The target is a general stress protein from Archaea, and the binder is a nanobody; residues are numbered sequentially along each chain.

Target sequence: MKMKELTSIDDLKELYNQPVVVIFKHSTRCPISAAAAREVAALEEDLPKGIILTRVLVIEQRDVSLKIADDLLVKHESPQVIVLKDGKVVYSASHYEIKKEAIKAHL
Starting nanobody sequence: EVQLVESGGGLVQAGGSLRLFCAASGFTLRNSTVAWLRQAPGKRREWVALITADDSTDYADSVKDRFTISRDNAKNTVSLQMNSLKPEDTAIYFCARQEAPGQALWGQGTQVTVSS

Here is the predicted structure of the unmutated complex.
Amino acid sequence: MKMKELTSIDDLKELYNQPVVVIFKHSTRCPISAAAAREVAALEEDLPKGIILTRVLVIEQRDVSLKIADDLLVKHESPQVIVLKDGKVVYSASHYEIKKEAIKAHL
Amino acid sequence: EVQLVESGGGLVQAGGSLRLFCAASGFTLRNSTVAWLRQAPGKRREWVALITADDSTDYADSVKDRFTISRDNAKNTVSLQMNSLKPEDTAIYFCARQEAPGQALWGQGTQVTVSS
Repeated sequence: MKMKELTSIDDLKELYNQPVVVIFKHSTRCPISAAAAREVAALEEDLPKGIILTRVLVIEQRDVSLKIADDLLVKHESPQVIVLKDGKVVYSASHYEIKKEAIKAHL
Repeated sequence: EVQLVESGGGLVQAGGSLRLFCAASGFTLRNSTVAWLRQAPGKRREWVALITADDSTDYADSVKDRFTISRDNAKNTVSLQMNSLKPEDTAIYFCARQEAPGQALWGQGTQVTVSS
């Protein structure tokens, strides 16, 4: 299953209605975000079926990134992973706390 | 009527501690996602801490290691233990429960004032 790019605020409504979603906020200009991207890539390789994995580029899609933080009452930062179940935030991790196994524990 | 009510605010000297409470009436905070935010005079509202539906926690860098968010299901509250308080922590503190994305139930806030 391929990671989806979030490029429009209009895409968020449908995303929030999915049973299980992983949102990855990524910065292409940040070494910490590169480490997080490796963890997310490892997660993608054995992601359980029915789970939607998405990415937003926080510099290029700043409006989408800010809208997510506002909608979900989470800290606006990158790198960040947010896990949603039926639109409710069940897990959030940032920076070096982003680990494949920690994310999987909340799926 | 459903409400969130903050309490525990007050005046404290720098280096002191306070414990804030967010109490729910009319609904349960069990498995709820709850955030604390604060607003200092003349400043934008700042995100402080989060406890998720699965009881994982997250904190703003400025309060990490000093503040602890926790849930007490028996009392139907979420609390924020604030240690090593600084004048910069002076603000009105609000709790909010996520109803749905883009929708939250807010308390009215409790004032915390930290004097030097």

Every structure and every binding outcome here is computed, not measured: the outcomes reflect how a structure prediction model scores the interface of each variant.

## Arg30→Ser, Asp58→Asn, Gln103→Thr

The predicted binding outcome for Arg30→Ser, Asp58→Asn and Gln103→Thr together, with the starting nanobody as the parent sequence, is a gain. Residues 30 (CDR1) and 103 (CDR3) have no steady target contact before or after. In CDR2, Asp58 forms a salt bridge with target Lys75 but also sits near target Glu77, which has the same charge. Asn58 instead uses its side chain to hydrogen-bond to the backbone of target Ser92. Binder Asp61 picks up a salt bridge with Lys75, while Tyr59 loses its backbone hydrogen bond there. Relief of the repulsion from Glu77 may contribute, though the three substitutions are not separated. All three are carried forward into the new parent sequence.

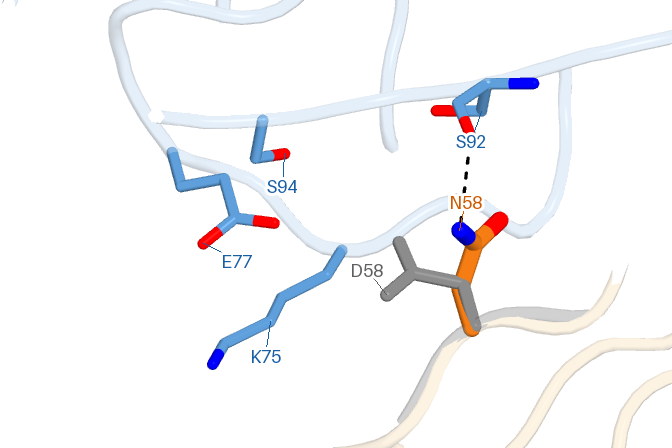
Asp58→Asn, with the old side chain in gray, the new one in orange and target residues Lys75, Glu77, Ser92 and Ser94 in blue. Here and below, any dashes link polar atoms that lie close in one sampled model; the text counts only contacts that most of the models share.

## Thr52→Trp, Asp54→Met, Gly102→Asp

Swapped into the parent sequence, Thr52→Trp, Asp54→Met and Gly102→Asp are predicted to impair binding to the target severely. In the parent, Thr52 (CDR2) packs against target Val89, Val90 and Tyr91, and its side chain hydrogen-bonds to the backbone of Val90. Asp54, nearby, packs against Val90 and His106 and hydrogen-bonds to His106. Gly102 (CDR3) pairs backbone to backbone with target Asp71. The model finds no dependable pose for the mutant, so there are no new contacts to compare. One possible reason is that Asp102 brings a second negative charge close to Asp71. The parent sequence stays unchanged.

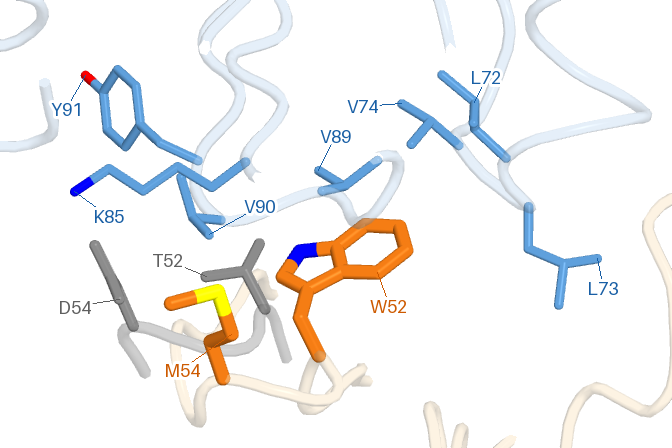
Thr52→Trp and Asp54→Met, shown with target residues including Val89, Val90 and Tyr91.

## Ala53→Asp, Ser56→Ile, Gly102→Asn

Shown here is the nanobody carrying Ala53→Asp, Ser56→Ile and Gly102→Asn, which is predicted to fall far short of the parent sequence in binding the target. Ala53 (CDR2) packs against target Lys88 and Val90 and shares a backbone-to-backbone hydrogen bond with Val89. Ser56 lies against target Tyr91, and Gly102 still pairs with Asp71. The mutant's placement on the target is too uncertain to interpret. Asp53 would set a charged group near nonpolar Val90, which may hurt, but any of the three substitutions could be responsible. None is kept.

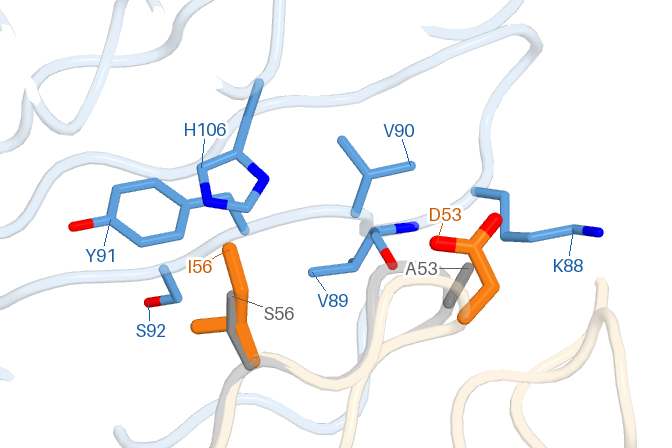
Ala53→Asp and Ser56→Ile, with the mutant laid onto the parent's pose, near target residues Lys88, Val89, Val90, Tyr91, Ser92 and His106.

## Thr33→Tyr, Asp54→His, Pro101→Val

The mutant bearing Thr33→Tyr, Asp54→His and Pro101→Val is predicted to underperform the parent sequence by a wide margin. The side chain of Thr33 (CDR1) hydrogen-bonds to the backbone of target Val89, and Asp54 contacts Val90 and His106. Pro101 (CDR3) packs against target Tyr16, Leu72 and Gly87. No trustworthy pose emerges for the mutant. Tyr33 is much bulkier than threonine and may not fit beside Val89, but the test cannot separate its effect from the other two. The parent sequence is retained.

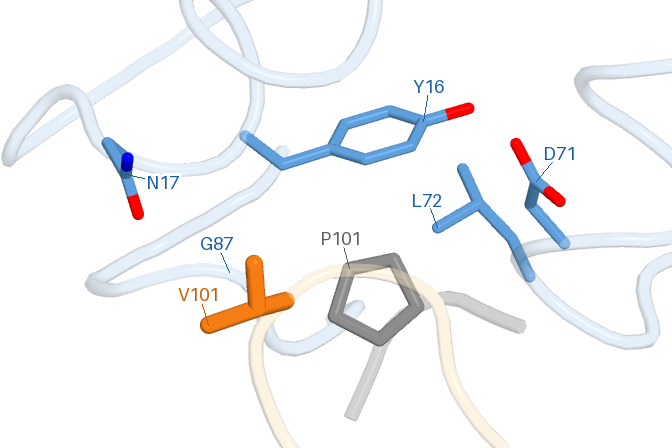
Pro101→Val, shown with target residues Tyr16, Asn17, Asp71, Leu72 and Gly87.

## Ala53→Trp, Gln98→Ile, Ala100→His

The predicted binding outcome for Ala53→Trp, Gln98→Ile and Ala100→His, with the parent sequence as the point of comparison, is a large loss. Ala53 has the Lys88, Val89 and Val90 contacts already described. In CDR3, the side chain of Gln98 hydrogen-bonds to the backbones of target Gly87 and Val89, while Ala100 makes only slight contact with Asp71. The mutant's pose is unresolved. Isoleucine's side chain cannot form hydrogen bonds, so losing those of Gln98 is one plausible cause among three changes. All three are dropped.

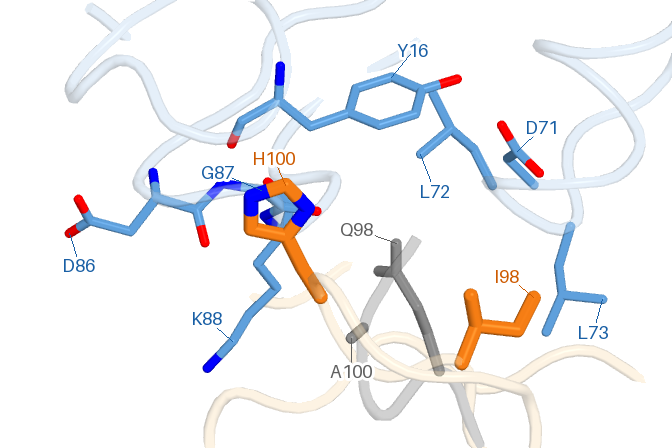
Gln98→Ile and Ala100→His, with the mutant laid onto the parent's pose, near target residues including Tyr16, Asp71, Gly87 and Lys88.

## Thr52→Lys, Pro101→Gly

Swapped into the parent sequence, Thr52→Lys and Pro101→Gly are predicted to impair binding to the target greatly. This time there is a pose to read, and it has shifted. Lys52 finds no steady partner, whereas Thr52 packed against the Val89–Tyr91 stretch. Gly101 gives up proline's packing for a backbone pairing with target Asp86. Elsewhere, Ala96 now packs against Leu73, the Gln98 side chain bonds to the backbone of Leu72, and Gly102 pairs with Gly87. In exchange, Asn31 and Thr33 lose their hydrogen bonds to Lys88 and Val89, and Ala53 leaves Lys88. A charged lysine probably suits the valine surface poorly, though Pro101→Gly may matter as much. The parent sequence stands.

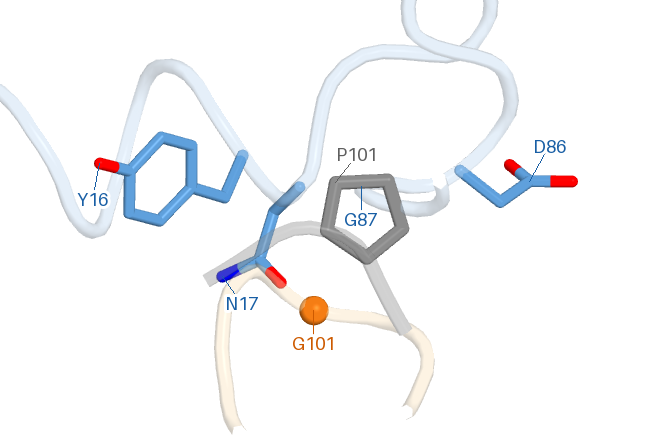
Pro101→Gly, with the parent binder laid onto the mutant's pose, near target residues Tyr16, Asn17, Asp86 and Gly87.

## Asn31→Glu, Pro101→Leu, Gly102→Ser

Shown here is the nanobody carrying Asn31→Glu, Pro101→Leu and Gly102→Ser, which is predicted to be far worse than the parent sequence at binding the target. The backbone of Asn31 (CDR1) hydrogen-bonds to target Lys88; Pro101 packs against Tyr16, Leu72 and Gly87; Gly102 pairs with Asp71. The model does not commit to a pose for the mutant. The old contacts do not reveal which substitution does the damage; Glu31 and Lys88, being oppositely charged, might even be expected to attract. Nothing is carried forward.

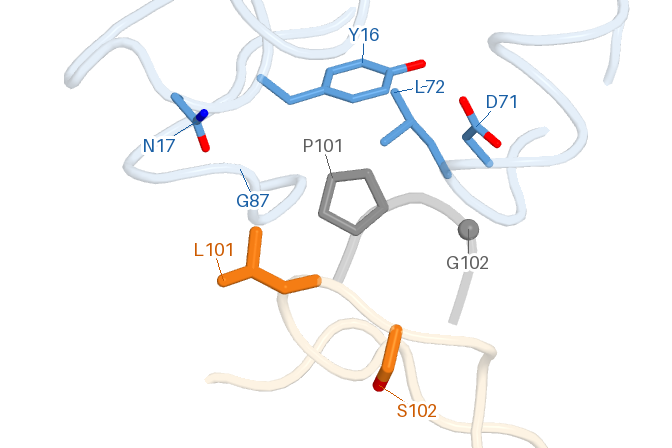
Pro101→Leu and Gly102→Ser, with the mutant laid onto the parent's pose, near target residues Tyr16, Asn17, Asp71, Leu72 and Gly87.

## Ser56→Phe

The mutant bearing Ser56→Phe is predicted to underperform the parent sequence badly, and here a single substitution is responsible. Phe56 still packs against target Tyr91, as Ser56 does. Asn58 gains a hydrogen bond to Ser92, and framework Trp106 packs against Leu73. The cost appears next door: Ala53 loses its packing on Lys88 and Val90 and its backbone pairing with Val89. The likely inference is that the large phenylalanine ring displaces this part of CDR2. Ser56 remains in the parent sequence.

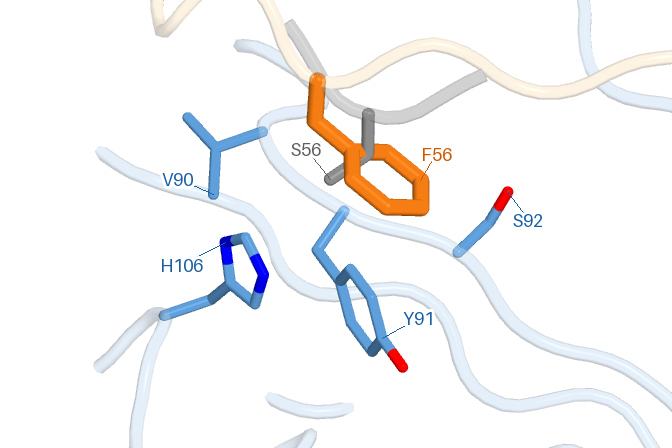
Ser56→Phe, shown with target residues Val90, Tyr91, Ser92 and His106.

## Gln98→Trp

The predicted binding outcome for Gln98→Trp, with the parent sequence as the point of comparison, is a large loss. Gln98 sits in CDR3, where its side chain reaches the backbones of target Gly87 and Val89. With Trp98 in its place, the model cannot settle on how the nanobody docks. Tryptophan is bulkier and mostly nonpolar, so it probably cannot replace glutamine's paired hydrogen bonds. Since nothing else changes, the loss belongs to this substitution, and Gln98 stays.

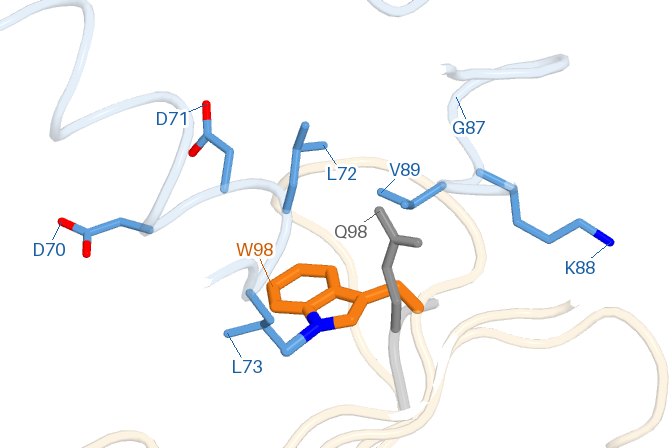
Gln98→Trp, shown with target residues including Asp71, Leu72, Leu73, Gly87, Lys88 and Val89.

## Asp54→Lys, Tyr59→Val

Swapped into the parent sequence, Asp54→Lys and Tyr59→Val are predicted to impair binding to the target, a plain loss rather than a drastic one. Lys54 still packs against Val90 but loses the contacts Asp54 made with His106. Tyr59, also in CDR2, only grazes Lys75, and Val59 has no steady contact at all. Ala53 also loses its packing on Val90. Lys54 may suffer from placing a long, charged chain against Val90 with no polar partner, but the two substitutions are not separated. Neither is kept.

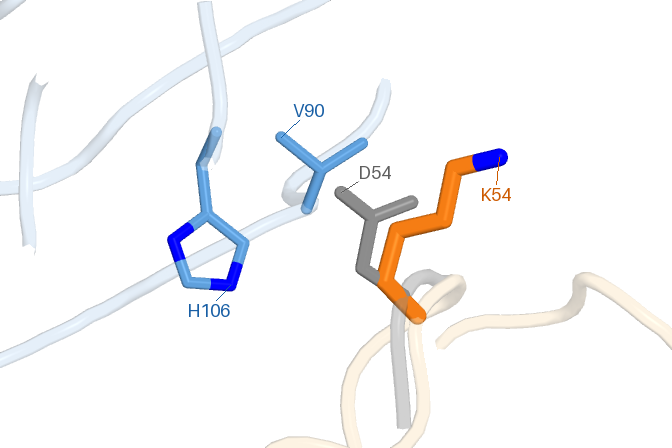
Asp54→Lys, shown with target residues Val90 and His106.

## Leu50→Tyr, Asn58→His

Shown here is the nanobody carrying Leu50→Tyr and Asn58→His, which is predicted to trail the parent sequence by a large margin in binding the target. The new side chains themselves look busy. Tyr50 packs against target Val74 and Lys75 and hydrogen-bonds to Ser92, where Leu50 barely met Leu73 and Val74. His58 keeps the bond to the Ser92 backbone and adds further contacts with that residue, and Gln98 packs against Leu72. Yet framework Trp47 loses its hydrogen bond to the Leu73 backbone, Thr52 loses packing on Val90, and Asp61 loses its salt bridge with Lys75. The added bulk may disturb these neighbors. The parent sequence is unchanged.

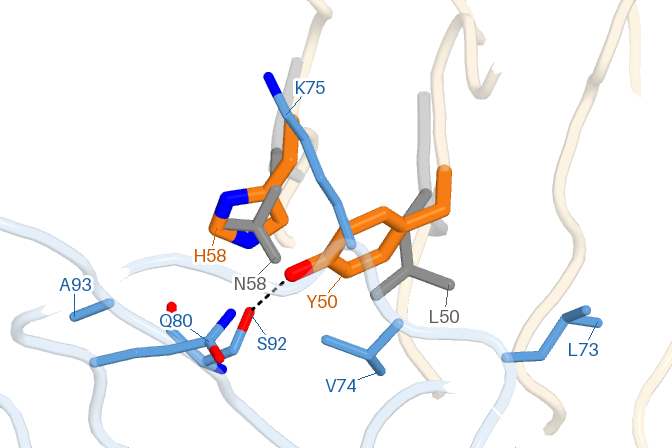
Leu50→Tyr and Asn58→His, shown with target residues including Leu73, Val74, Lys75 and Ser92.

## Thr33→Ala, Asp54→Ser

The mutant bearing Thr33→Ala and Asp54→Ser is predicted to outperform the parent sequence. Ala33 gives up threonine's hydrogen bond and only lightly meets Val89. Ser54 loses the bond to His106, but its side chain now bonds to the backbone of Val90 while still packing there. Gln98 trades its bond to Gly87 for one to the Asp71 backbone and packs against Leu72. Ala53's packing on Val90 and the Asp61–Lys75 salt bridge disappear. A small, uncharged serine may suit Val90 better than aspartate, though the credit cannot be divided between the two substitutions. Both enter the parent sequence.

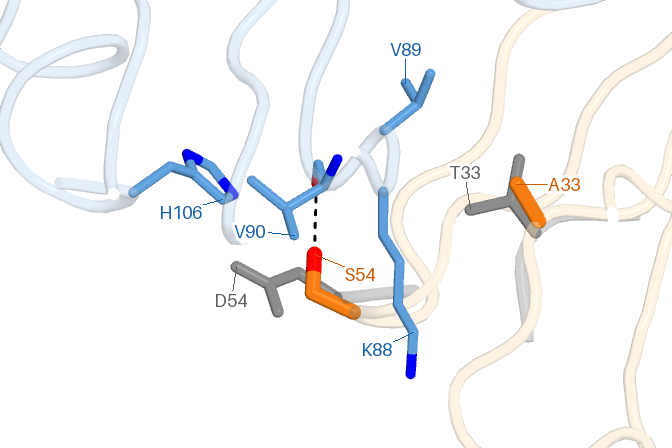
Asp54→Ser and Thr33→Ala, shown with target residues Lys88, Val89, Val90 and His106.

## Gly102→Lys

The predicted binding outcome for Gly102→Lys, with the parent sequence as the point of comparison, is a gain. Lys102 itself has no steady target contact and gives up glycine's backbone pairing with Asp71. The changes lie around it: Ala35 packs against Leu73, while Gln98 regains its bond to the Gly87 backbone, packs against Lys88 and releases Asp71. Pro101 leaves Leu72, and the salt bridge between binder Lys64 and target Glu97 is lost. These contacts do not clearly explain the gain, but it comes from this one substitution, which joins the parent sequence.

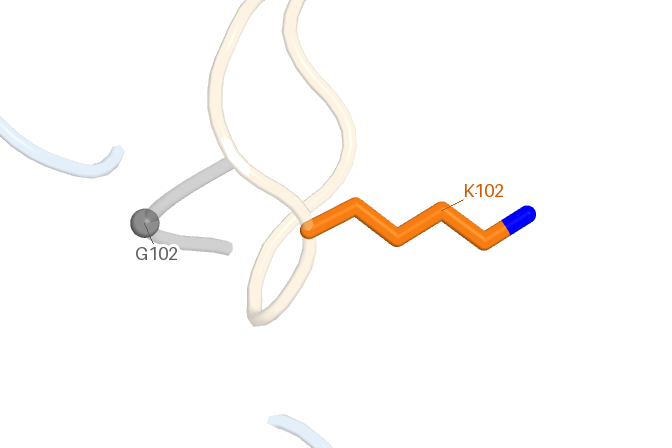
Gly102→Lys, with the parent binder laid onto the mutant's pose; no target residue is close enough to be drawn.

## Ser54→Ala, Ser56→Val

Swapped into the parent sequence, Ser54→Ala and Ser56→Val are not predicted to alter binding to the target noticeably. Both serines in the parent hydrogen-bond through their side chains to the backbone of Val90. Ala54 loses that bond but still packs against Val90, and Val56 packs against Tyr91 and His106. Nonpolar packing may make up for the missing hydrogen bonds. With no improvement, both serines stay.

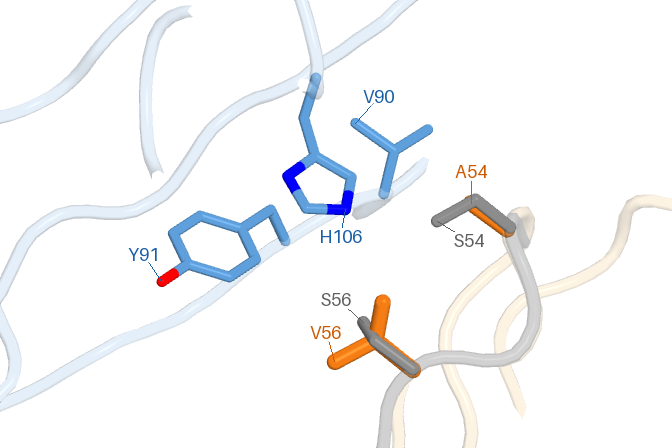
Ser56→Val and Ser54→Ala, shown with target residues Val90, Tyr91 and His106.

## Asn31→Asp, Ser56→Val

Shown here is the nanobody carrying Asn31→Asp and Ser56→Val, which is predicted to match the parent sequence in binding the target. Asp31 only brushes Lys88, without the backbone hydrogen bond seen with Asn31. Val56 again packs against Tyr91 in place of serine's bond to Val90, and Ser54 loses its own bond to the Val90 backbone. Val56's packing may offset some of these losses, but the pair cannot show how much. The parent sequence is kept.

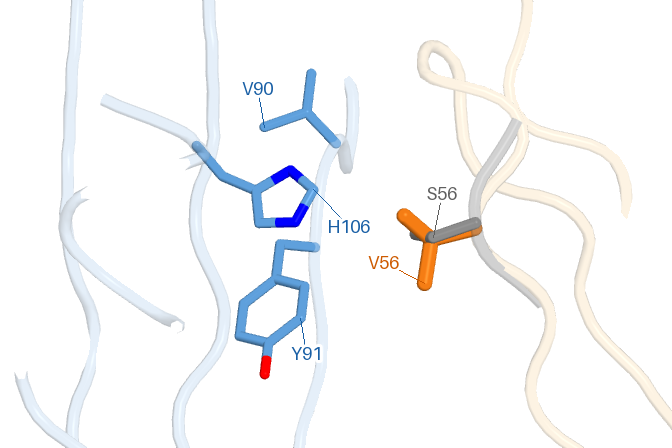
Ser56→Val, shown with target residues Val90, Tyr91 and His106.

## Ala33→Gly, Thr52→Asn

The mutant bearing Ala33→Gly and Thr52→Asn is predicted to underperform the parent sequence by a wide margin. Ala33 touches Val89 only lightly, whereas Thr52 packs against Val89 and Val90 and bonds to the Val90 backbone. No pose of the mutant is reliable enough to show what replaces these contacts. Asparagine is more polar than threonine and may pack less well against the valines, but Ala33→Gly could also contribute. Both are discarded.

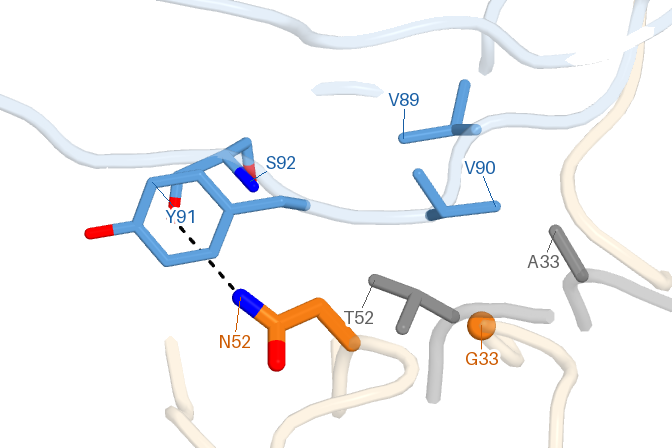
Thr52→Asn and Ala33→Gly, shown with target residues Val89, Val90, Tyr91 and Ser92.

## Ala100→His

The predicted binding outcome for Ala100→His, with the parent sequence as the point of comparison, is a large loss. In this parent, Ala100 packs against target Tyr16 and pairs backbone to backbone with Gly87; His100 holds neither contact. New salt bridges form from Lys64 to Glu97 and from Glu99 to Lys88, and Asn58 packs against Ser92. Meanwhile Ala35 leaves Leu73, and Gln98 loses its packing on Lys88 and its bond to the Val89 backbone. The larger histidine probably does not fit where alanine sits. Ala100 is retained.

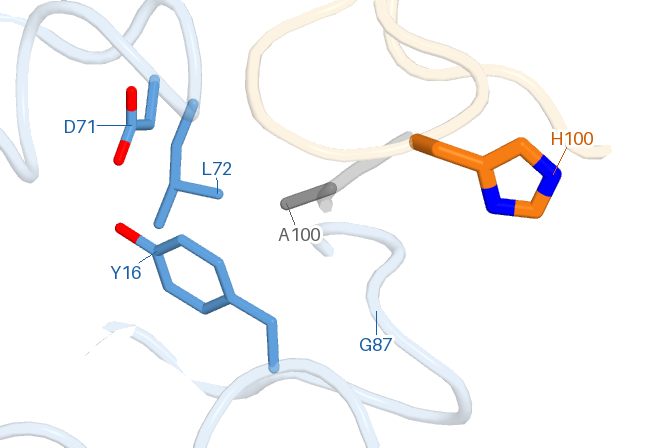
Ala100→His, shown with target residues Tyr16, Asp71, Leu72 and Gly87.

## The best design

The best design is the parent sequence that holds after Gly102→Lys. It carries Arg30→Ser, Thr33→Ala, Asp54→Ser, Asp58→Asn, Gly102→Lys and Gln103→Thr, and is predicted to bind far better than the starting nanobody.

Best nanobody sequence: EVQLVESGGGLVQAGGSLRLFCAASGFTLSNSAVAWLRQAPGKRREWVALITASDSTNYADSVKDRFTISRDNAKNTVSLQMNSLKPEDTAIYFCARQEAPKTALWGQGTQVTVSS

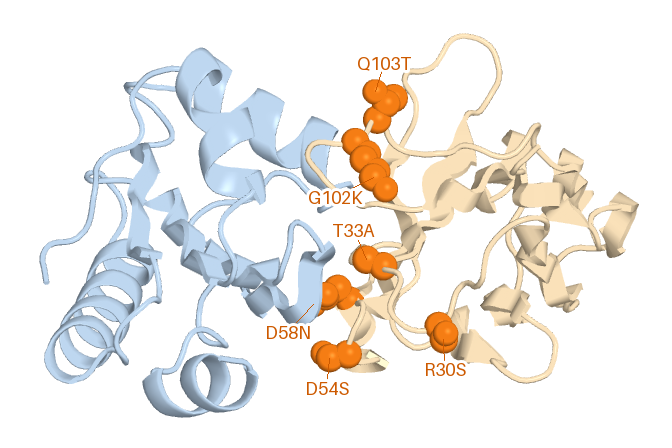
The whole complex, with the target in pale blue, the binder in pale orange and the side chains that differ from the starting nanobody as orange spheres.

## What this target wants from a binder

The predictions favor a CDR2 that lies closely along the target strand from Lys88 to Ser92. Thr52 appears well suited to the valines there, since mutants with tryptophan, lysine or asparagine all do much worse, though always alongside other changes. Ala53 likewise looks best left small. Position 54 favors a small, uncharged residue such as serine, with alanine apparently tolerated. Position 56 accepts serine or valine but not phenylalanine, and Asn58 offers a polar side chain to the Ser92 backbone.

In CDR3, Gln98 serves as a polar anchor for the backbones of Gly87 and Val89, and tryptophan is a poor substitute. Ala100 needs to stay small beside Tyr16. Pro101 is probably worth keeping for its packing, although its replacements were never tested alone. Lys102 is favored over glycine for reasons the contacts leave open. From the framework, Trp47 supports the interface at Leu73, Val74 and Lys75.

What to avoid, on these predictions, is bulk in the tight spots at 56, 98 and 100, and charge against the valines. New contacts are also no guarantee: several mutants gain them while losing the arrangement that holds the rest of the interface together.